# Mutating an antibody Fv against a CsbD family protein

The starting design is an antibody Fv that sits across a loop and the flanking helices of a small CsbD family protein. All structures and effects described here come from computation, and none has been measured experimentally.

Target sequence: MNWDQVKGKWKEYSGKIQSEWGDLTDDEVAEVNGDRRALEGKIQSKYGKSKEEAEREVDDFLSRH

Starting design: VH: QVQLVESGGGVVRPGRSLRLSCAASGFTFSSYNMNWVRQAPGKGLEWVAYITRKKDWDYYRDSVKGRFTISRDDSKNTLYLQMNSLRTEDTAVYYCARGGKYEGGVIVNNRIMDVWGLGTTVTVSS VL: DIVMTQSPLSLSVTPGEPASISCRSSQSLLSRKGINYLDWYLQKPGHSPQLLIYLASNRFSGVPDRFSGSGSGTEYTLKISRVEAEDVGVYYCMQTLRRPRTFGQGTKLEIK

Modelled complex:
């Protein structure tokens, strides 16, 4: 899938997002609100990842779903 | 002191609707995520839905998605569950439960349900 | 969905004796941050559930110290060092790592 699909149905996909990054809180997932850069920012801060590493994690997630 | 009280349960035929309410008191309701959990007669607990404190973001178990709607009115300290197209398998005691608390801008890394209501019974039978 | 399997499903304990309840998950509940997203609840007869243990091993406020939780990954244990009459009820483990959040089927504890 691509991010436009995730963004358009954020409530539907937020469960899968939180399952992938299970340490993100309910409020953090809600704050992403379909914004890919916001998700990447949460991944960076929660897991100590670089911007490039967070982008790759999101790309990997999209390729599997 | 801290209390959740559910209401709105009853006996209905399949295909009908019910609206459950959960009245909160003794705490700052708007600071907590909220959950609905149900328990079918003689069965275990089943998580149904939750709603976040900041935005009306919600999540449902698949078996109720599209039929149930969780909502909250922070001005009335009340959580709701609108249940449409009820089925016999929806028969249960329904509990509201207070979610994890917000601490100083950083959410504690747990998803506990630390306060539960007394439950309200929903029976769906033909 | 993560399936949570409790054992035993029922146990009968003499007052003052220890009890142990196991919970196994179909997938690891250990997060990348090293947190085990497993909680324990007790439902006493005629009552709503109450929280006992959160994140595998943390005792919730007001819970007696005879209750303890342990485990990691896919295997978790709730222990009661000396069972009292007030401990009667059904114990549930619950995972909160993945949606939907899921409970075990419950373990009924009775006094013998």
């Amino acid at each position: 899938m691509n991010w436009d699909q995730v963004k358009g149905k954020w409530k539907e996909y937020s469960g899968k997002i939180q399952s992938e990054w299970g340490d993100l809180t309910d409020d953090e997932v809600a704050e992403v609100n379909g914004d890919r850069r916001a998700l990447e920012g949460k991944i960076q801060s929660k897991y100590g990842k670089s911007k490039e590493e967070a982008e790759r994690e999101v790309d990997d997630f999209l390729s599997r779903h | 002191q801290v209390q959740l009280v559910e209401s709105g349960g009853g006996v209905v035929r399949p295909g009908r609707s019910l609206r459950l309410s959960c009245a909160a008191s003794g705490f700052t309701f708007s600071s907590y995520n909220m959950n609905w959990v149900r328990q079918a007669p003689g069965k275990g607990l089943e998580w149904v839905a939750y709603i976040t404190r900041k935005k009306d973001w919600d999540y449902y178990r698949d078996s109720v998605k599209g039929r149930f709607t969780i909502s909250r009115d922070d001005s009335k300290n009340t959580l709701y569950l609108q249940m449409n197209s009820l089925r016999t398998e929806d028969t249960a005691v329904y509990y509201c439960a207070r979610g994890g608390k917000y601490e100083g801008g950083v959410i504690v890394n747990n998803r506990i349900m630390d306060v539960w209501g007394l439950g309200t019974t929903v029976t769906v039978s033909s | 969905d993560i399936v949570m399997t409790q054992s035993p499903l029922s146990l009968s304990v003499t007052p003052g004796e220890p009890a142990s309840i196991s919970c196994r998950s179909s997938q690891s509940l250990l997060s990348r941050k090293g947190i085990n997203y497993l909680d324990w609840y007790l439902q006493k007869p005629g009552h709503s559930p109450q929280l006992l243990i959160y994140l595998a091993s943390n005792r919730f406020s007001g819970v007696p110290d005879r209750f303890s939780g342990s485990g990691s990954g896919t295997e978790y244990t709730l222990k009661i060092s000396r069972v009292e009459a007030e401990d009667v009820g059904v114990y549930y483990c619950m995972q909160t790592l993945r949606r939907p959040r899921t409970f075990g089927q419950g373990t009924k504890l009775e006094i013998k």

HC and LC mark the binder's heavy and light chains, and numbering is sequential along each chain.

The light chain covers the target loop from Trp21 to Thr25, where LC Ser31, Lys33 and Tyr37 all hydrogen-bond to target Asp23. HC Arg111 reaches the backbone of the same loop. The following helix is acidic and meets basic side chains: target Asp26 pairs with LC Arg99 and Arg101, target Asp27 with HC Arg53, and target Glu31 with HC Lys54. HC Trp57 lies against target Trp10, Lys11 and Ala30.

## 1. HC Trp57→Tyr + LC Arg99→Met

Under these mutations, the predicted affinity moves upward. In CDR-H2, HC Tyr57 keeps the tryptophan's packing, extends it to target Asn33, and adds hydrogen bonds to target Trp10 and Asn33. In CDR-L3, LC Met99 gives up the arginine's salt bridge to target Asp26 and its bonds to Ser14 and Gln18, but stays against target Gly15 and bonds to Ser19 through its backbone.

A ring with a polar tip plausibly suits the mixed surface around target Trp10, though either mutation could account for the gain. Both are carried forward.

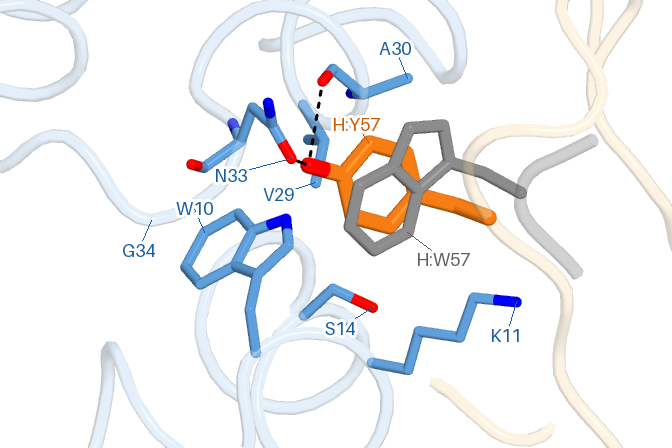
HC Trp57→Tyr near target Trp10, Lys11, Ala30 and Asn33, with the old side chain gray, the new one orange and target residues blue. In every panel, a dashed line is a polar contact in that particular model; the discussion ignores those that don't recur across predictions.

## 2. HC Asn33→Met + LC Ser31→Asn + LC Ile35→Pro

Introduced into the best design so far, these mutations produce a large loss in predicted binding, and the variant cannot be placed reliably. LC Ser31 had bonded to target Asp23, while LC Ile35 only grazed that residue and HC Asn33 only grazed target Asp26 and Asp27. A longer side chain and a nearby proline may distort CDR-L1 around the aspartate. The variant is dropped.

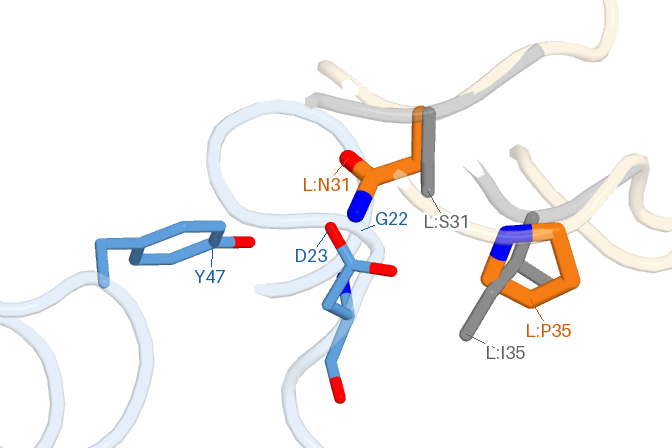
LC Ser31→Asn + LC Ile35→Pro, laid onto the earlier pose beside target Gly22, Asp23 and Tyr47.

## 3. HC Asn33→Gly + HC Tyr50→Phe

Taken together, these mutations appear to strongly disfavor binding in the model, and neither is kept. HC Phe50 rests on target Asp26 as the tyrosine did, and HC Gly33 loses only a glancing contact with target Asp26 and Asp27. The contacts do not explain so large a drop, although both mutations remove polar groups that could serve those carboxylates.

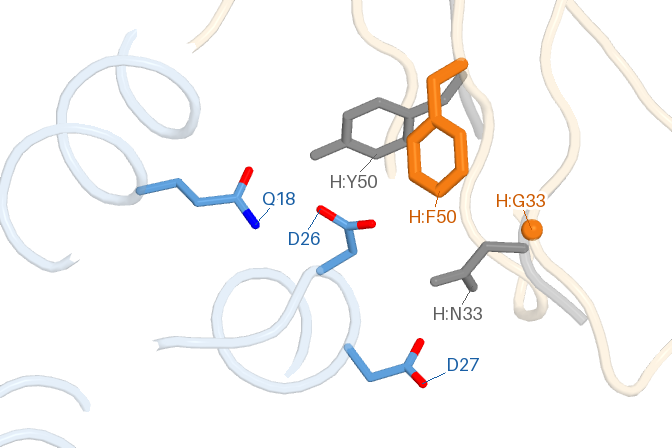
HC Asn33→Gly + HC Tyr50→Phe beside target Gln18, Asp26 and Asp27.

## 4. HC Arg111→Leu + LC Arg32→Gly

The predicted effect of this pair on binding is severely detrimental, and no convincing complex emerges. Leucine cannot replace the hydrogen bonds from HC Arg111 to the backbone of target Gly22 and Leu24. Glycine offers neither the salt bridge from LC Arg32 to target Glu57 nor its packing against Tyr47. Losing either arginine could be costly against such an acidic surface, and both stay.

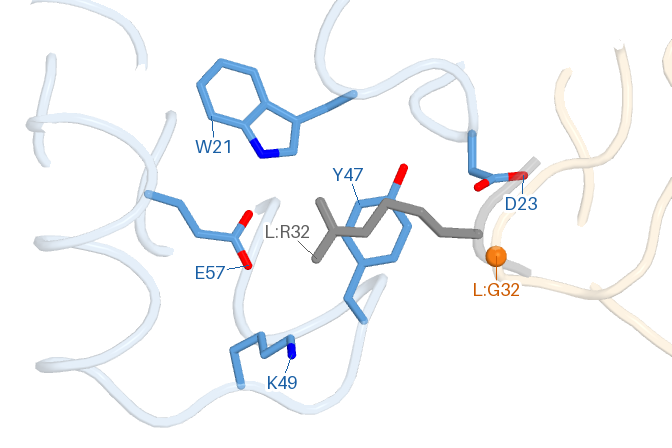
LC Arg32→Gly, laid onto the earlier pose near target Tyr47, Lys49 and Glu57.

## 5. HC Val108→Thr + LC Ser31→Thr

This pair points to a large loss of predicted affinity and is set aside. HC position 108 has no lasting target contact with either side chain. LC Thr31 keeps the bond to target Asp23 and adds packing against Gly22 and Asp23. Elsewhere, HC Tyr59 leaves target Gly15, and LC Met99 loses its backbone bond to target Ser19. The extra methyl beside the loop may shift the whole fit, but its effect is not isolated.

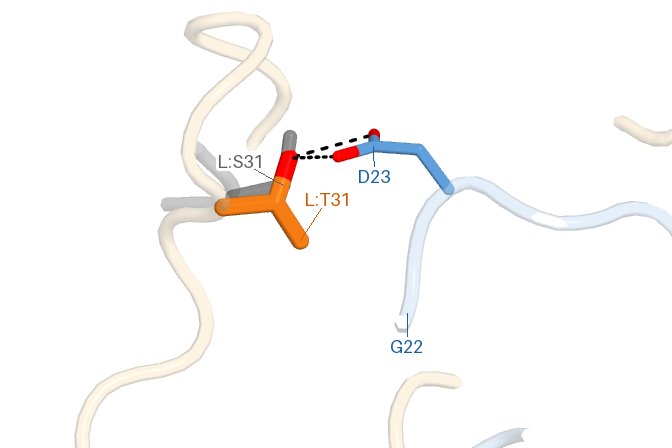
LC Ser31→Thr against target Gly22 and Asp23.

## 6. HC Tyr59→Phe + LC Met99→Glu

Under these mutations, the computed affinity falls sharply, leaving no dependable binding geometry. Both original residues lay against target Gly15, and the backbone of LC Met99 bonded to target Ser19. Glutamate puts a negative charge where the starting arginine reached target Asp26, so repulsion is a reasonable suspicion, although the missing tyrosine hydroxyl could contribute. Neither mutation is retained.

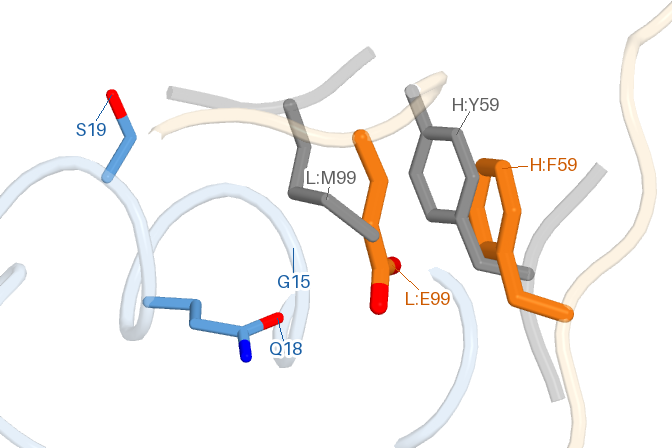
HC Tyr59→Phe + LC Met99→Glu near target Gly15, Gln18 and Ser19.

## 7. HC Tyr57→Trp + LC Tyr37→Pro

Added to the best design so far, this pair produces a heavy loss in modelled binding and is discarded. The pose is too uncertain to read new contacts. The reversion removes the HC tyrosine that bonded to target Trp10 and Asn33, while proline removes the LC ring that lay against and bonded to target Asp23. Since the starting design accommodates HC Trp57, the proline, which also constrains the backbone, is the likelier main cause.

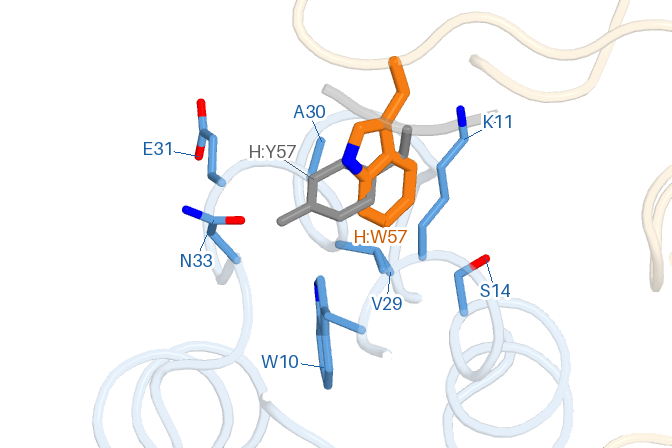
HC Tyr57→Trp among target Trp10, Lys11, Ala30 and Asn33.

## 8. HC Tyr57→Gln + LC Met99→Lys

As a pair, these mutations are predicted to disfavor binding. HC Gln57 reaches target Val29 and the backbone of Asp26 but abandons the tyrosine's patch of Trp10, Lys11, Ala30 and Asn33. LC Lys99 keeps the backbone bond to target Ser19 and trades packing on Gly15 for a bond to Gln18. LC Arg32 also picks up target Glu20 and Trp21. These additions apparently do not repay the lost aromatic packing, and the variant is not kept.

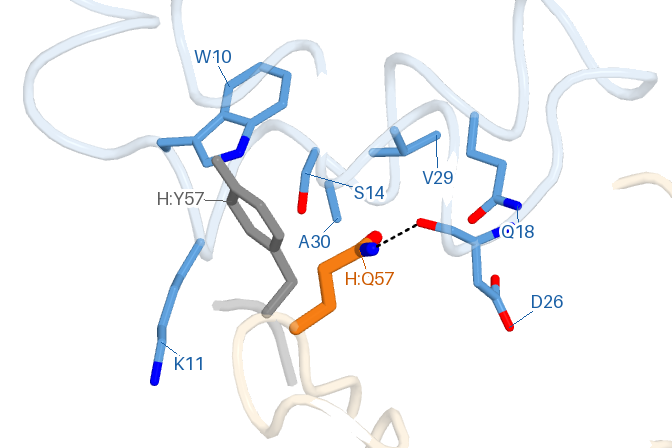
HC Tyr57→Gln with target Trp10, Lys11, Asp26, Val29 and Ala30.

## 9. HC Tyr57→Trp + HC Asn109→His + LC Arg101→Leu

The computed effect of these mutations is strongly detrimental, and the Fv finds no well-defined seat. Leucine cannot make the salt bridge from LC Arg101 to target Asp26, which may leave that carboxylate covered without a countercharge. The hydroxyl of HC Tyr57 goes too, while HC Asn109 had only brushed target Thr25. The lost charge is a plausible cause, but it is not tested alone. All three mutations are dropped.

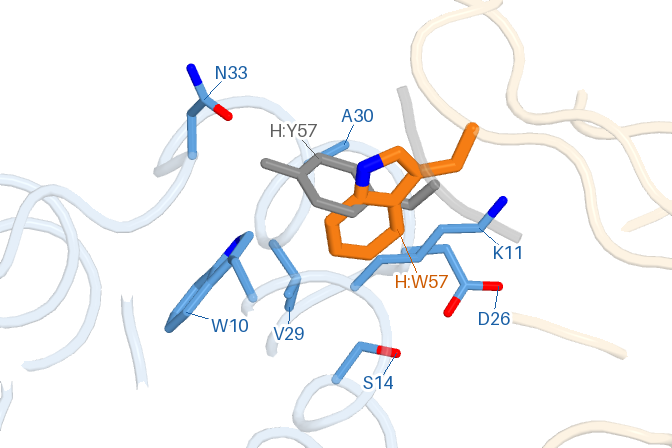
HC Tyr57→Trp near target Trp10, Lys11, Asp26 and Asn33.

## 10. HC Tyr59→Leu + LC Tyr37→Phe

This pair points to a gain in predicted affinity. HC Leu59 leaves target Gly15 and only skims Lys11 and Ser14. LC Phe37 loses the hydrogen bond to target Asp23 and settles against Gly22, whose lack of a side chain may suit a flat ring.

The neighbors adjust as well. LC Arg32 gains a salt bridge to target Glu20, and HC Tyr57 exchanges its contacts with target Trp10 and its bond to Asn33 for a bond to Ser14 and packing on Val29. No single contact clearly explains the gain. This variant becomes the best design so far.

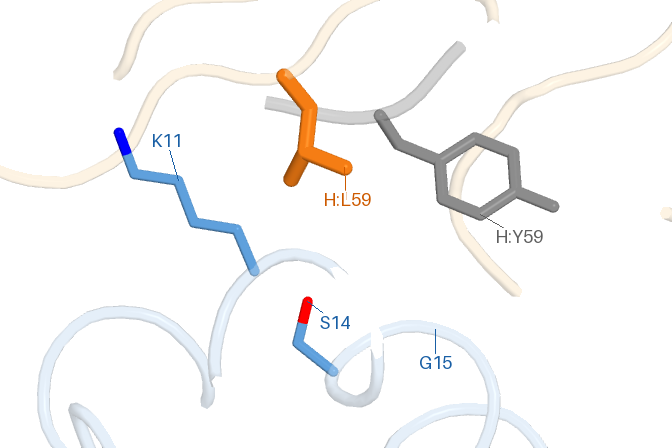
HC Tyr59→Leu beside target Lys11, Ser14 and Gly15.

## 11. LC Ser31→Arg + LC Lys33→His

With these mutations, the expected affinity drops steeply and no trustworthy pose remains. Both original residues bonded to target Asp23, and LC Lys33 also lay along target Lys46 and Tyr47. Arginine might seem a natural partner for an aspartate, but it is probably too large for the serine's place. The histidine may add to the disruption, and the pair is rejected.

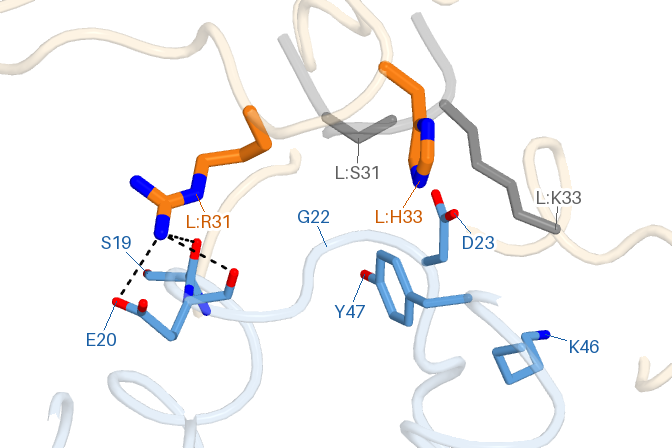
LC Ser31→Arg + LC Lys33→His near target Gly22, Asp23, Lys46 and Tyr47.

## 12. HC Asn110→Pro + LC Ser31→Arg

Placed in the best design so far, this pair produces a large predicted loss in binding, with the complex again unresolved. HC Asn110 had only light contact with target Thr25, Asp26 and Asp27, but proline could bend CDR-H3 right beside HC Arg111. LC Ser31, the partner of target Asp23, has now been enlarged in several poor variants. That suggests a tight site, though other mutations always came along. Neither change is kept.

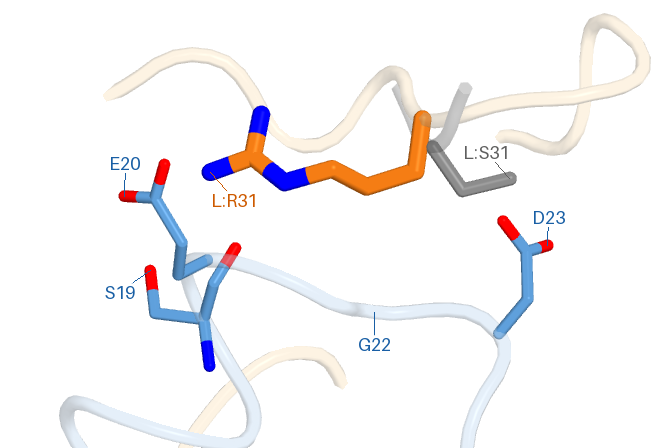
LC Ser31→Arg, laid onto the earlier pose by target Ser19, Glu20, Gly22 and Asp23.

## 13. HC Lys55→Asp + HC Leu59→Trp + LC Lys33→Asn

Taken together, these mutations appear to favor binding in the model. Where leucine hardly reached the target, HC Trp59 hydrogen-bonds to target Ser14 and packs across Ser14, Asp26, Val29 and Ala30, bridging the helices. LC Asn33 keeps the lysine's contacts with target Asp23 and Tyr47 but lets go of Lys46. HC position 55 makes no persistent contact before or after.

Nearby, HC Tyr57 shifts from target Ser14 to Lys11 and Asn33, and target Asp27 loses its salt bridge with HC Arg53 while gaining packing from HC Tyr102. The broad indole is the most visible explanation, though it is not isolated. All three mutations are carried forward.

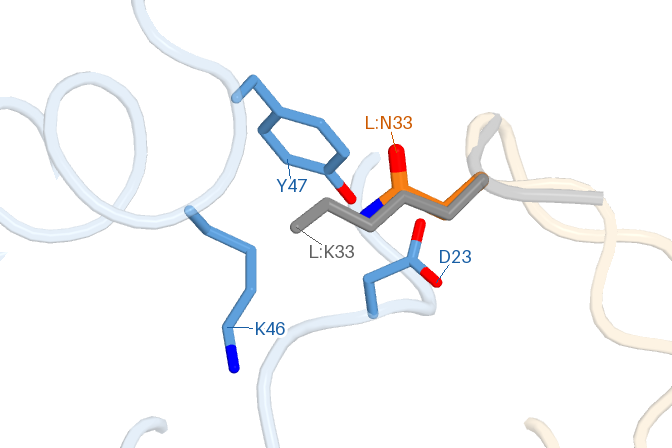
LC Lys33→Asn with target Asp23, Lys46 and Tyr47.

## 14. HC Trp59→His + HC Ile107→Trp

The effect of this pair on predicted binding is markedly detrimental. HC His59 still bonds to target Ser14 but no longer covers Asp26, Val29 or Ala30, and neither residue at HC position 107 engages the target consistently. HC Arg53 recovers its salt bridge, while HC Lys54 loses its own to target Glu31 and HC Tyr102 leaves target Asp27. The tryptophan's packing thus seems to matter beyond its hydrogen bond, although added bulk in CDR-H3 could act indirectly. The variant is dropped.

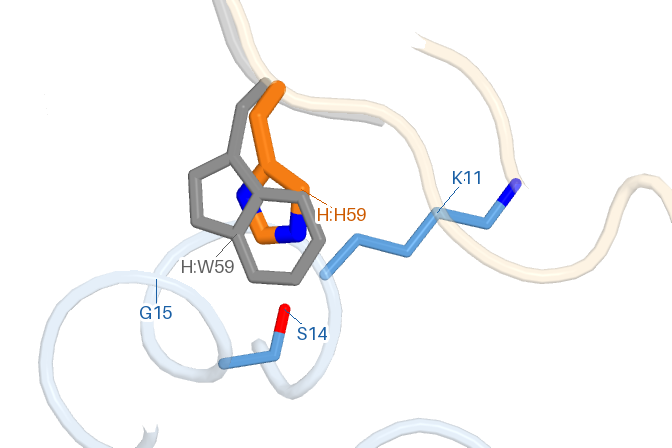
HC Trp59→His near target Lys11, Ser14 and Gly15, with the old binder laid onto the new pose.

## 15. HC Asp58→Glu + LC Gln27→Asn + LC Arg98→Thr

These mutations signal a large loss of computed affinity and are not adopted. HC Glu58 keeps the salt bridge to target Lys11 but loses the backbone hydrogen bond. The shorter LC Asn27 no longer reaches target Ser19. LC Thr98 rests against that serine without the arginine's bond to it or its packing on target Gly15 and Gln18. HC Trp59 also slips off target Asp26. Side-chain length probably matters here even where the functional group is conserved.

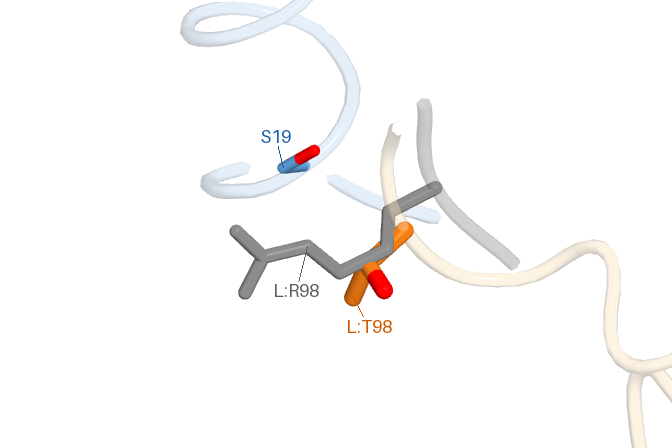
LC Arg98→Thr beside target Ser19, with the old binder laid onto the new pose.

## The final design

The best design overall is variant 13, which has a confidently modelled interface and is predicted to bind far better than the start. It differs from the start by HC Lys55→Asp + HC Trp57→Tyr + HC Tyr59→Trp + LC Lys33→Asn + LC Tyr37→Phe + LC Arg99→Met.

Final sequence: VH: QVQLVESGGGVVRPGRSLRLSCAASGFTFSSYNMNWVRQAPGKGLEWVAYITRKDDYDWYRDSVKGRFTISRDDSKNTLYLQMNSLRTEDTAVYYCARGGKYEGGVIVNNRIMDVWGLGTTVTVSS VL: DIVMTQSPLSLSVTPGEPASISCRSSQSLLSRNGINFLDWYLQKPGHSPQLLIYLASNRFSGVPDRFSGSGSGTEYTLKISRVEAEDVGVYYCMQTLRMPRTFGQGTKLEIK

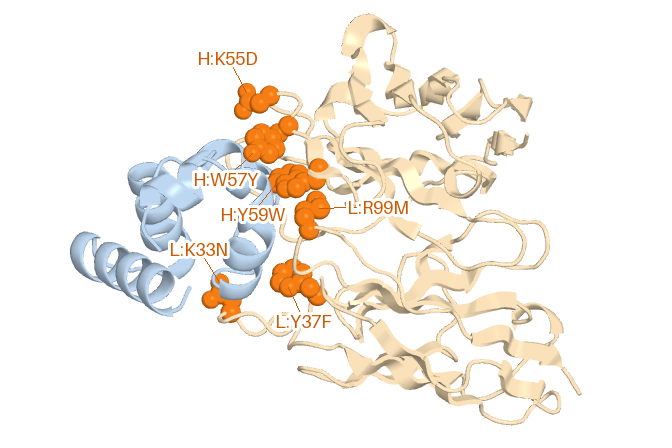
The whole final complex, with the target pale blue, the binder pale orange and side chains that differ from the start as orange spheres.

## What this target wants from a binder

Every variant combines mutations, so preferences at single positions remain inferences. Across the target's helices, the predictions favor large aromatics that can also hydrogen-bond: HC Tyr57 against target Trp10, Lys11, Ala30 and Asn33, and HC Trp59 spanning target Ser14, Asp26, Val29 and Ala30.

At the target loop, they favor a small LC Ser31 for target Asp23, a ring at LC position 37 over target Gly22, and HC Arg111 bonding to the backbone. The hydroxyl at LC position 37 appears dispensable, and asparagine at LC position 33 preserves the backbone bond to target Asp23.

The target's charges are best met by complementary partners: LC Arg101 and HC Tyr50 for target Asp26, HC Asn33 for target Asp27, HC Lys54 for target Glu31, LC Arg32 for target Glu20 and Glu57, and HC Asp58 for target Lys11. LC Gln27 and Arg98 supply the reach to target Ser19. Not every salt bridge is needed, since those of HC Arg53 and LC Arg99 disappear in improved designs.

The predictions argue against prolines in the contacting CDRs, extra bulk at LC position 31, an acid at LC position 99, small replacements for the CDR-H2 aromatics, and stripping away the remaining polar partners of the target's carboxylates.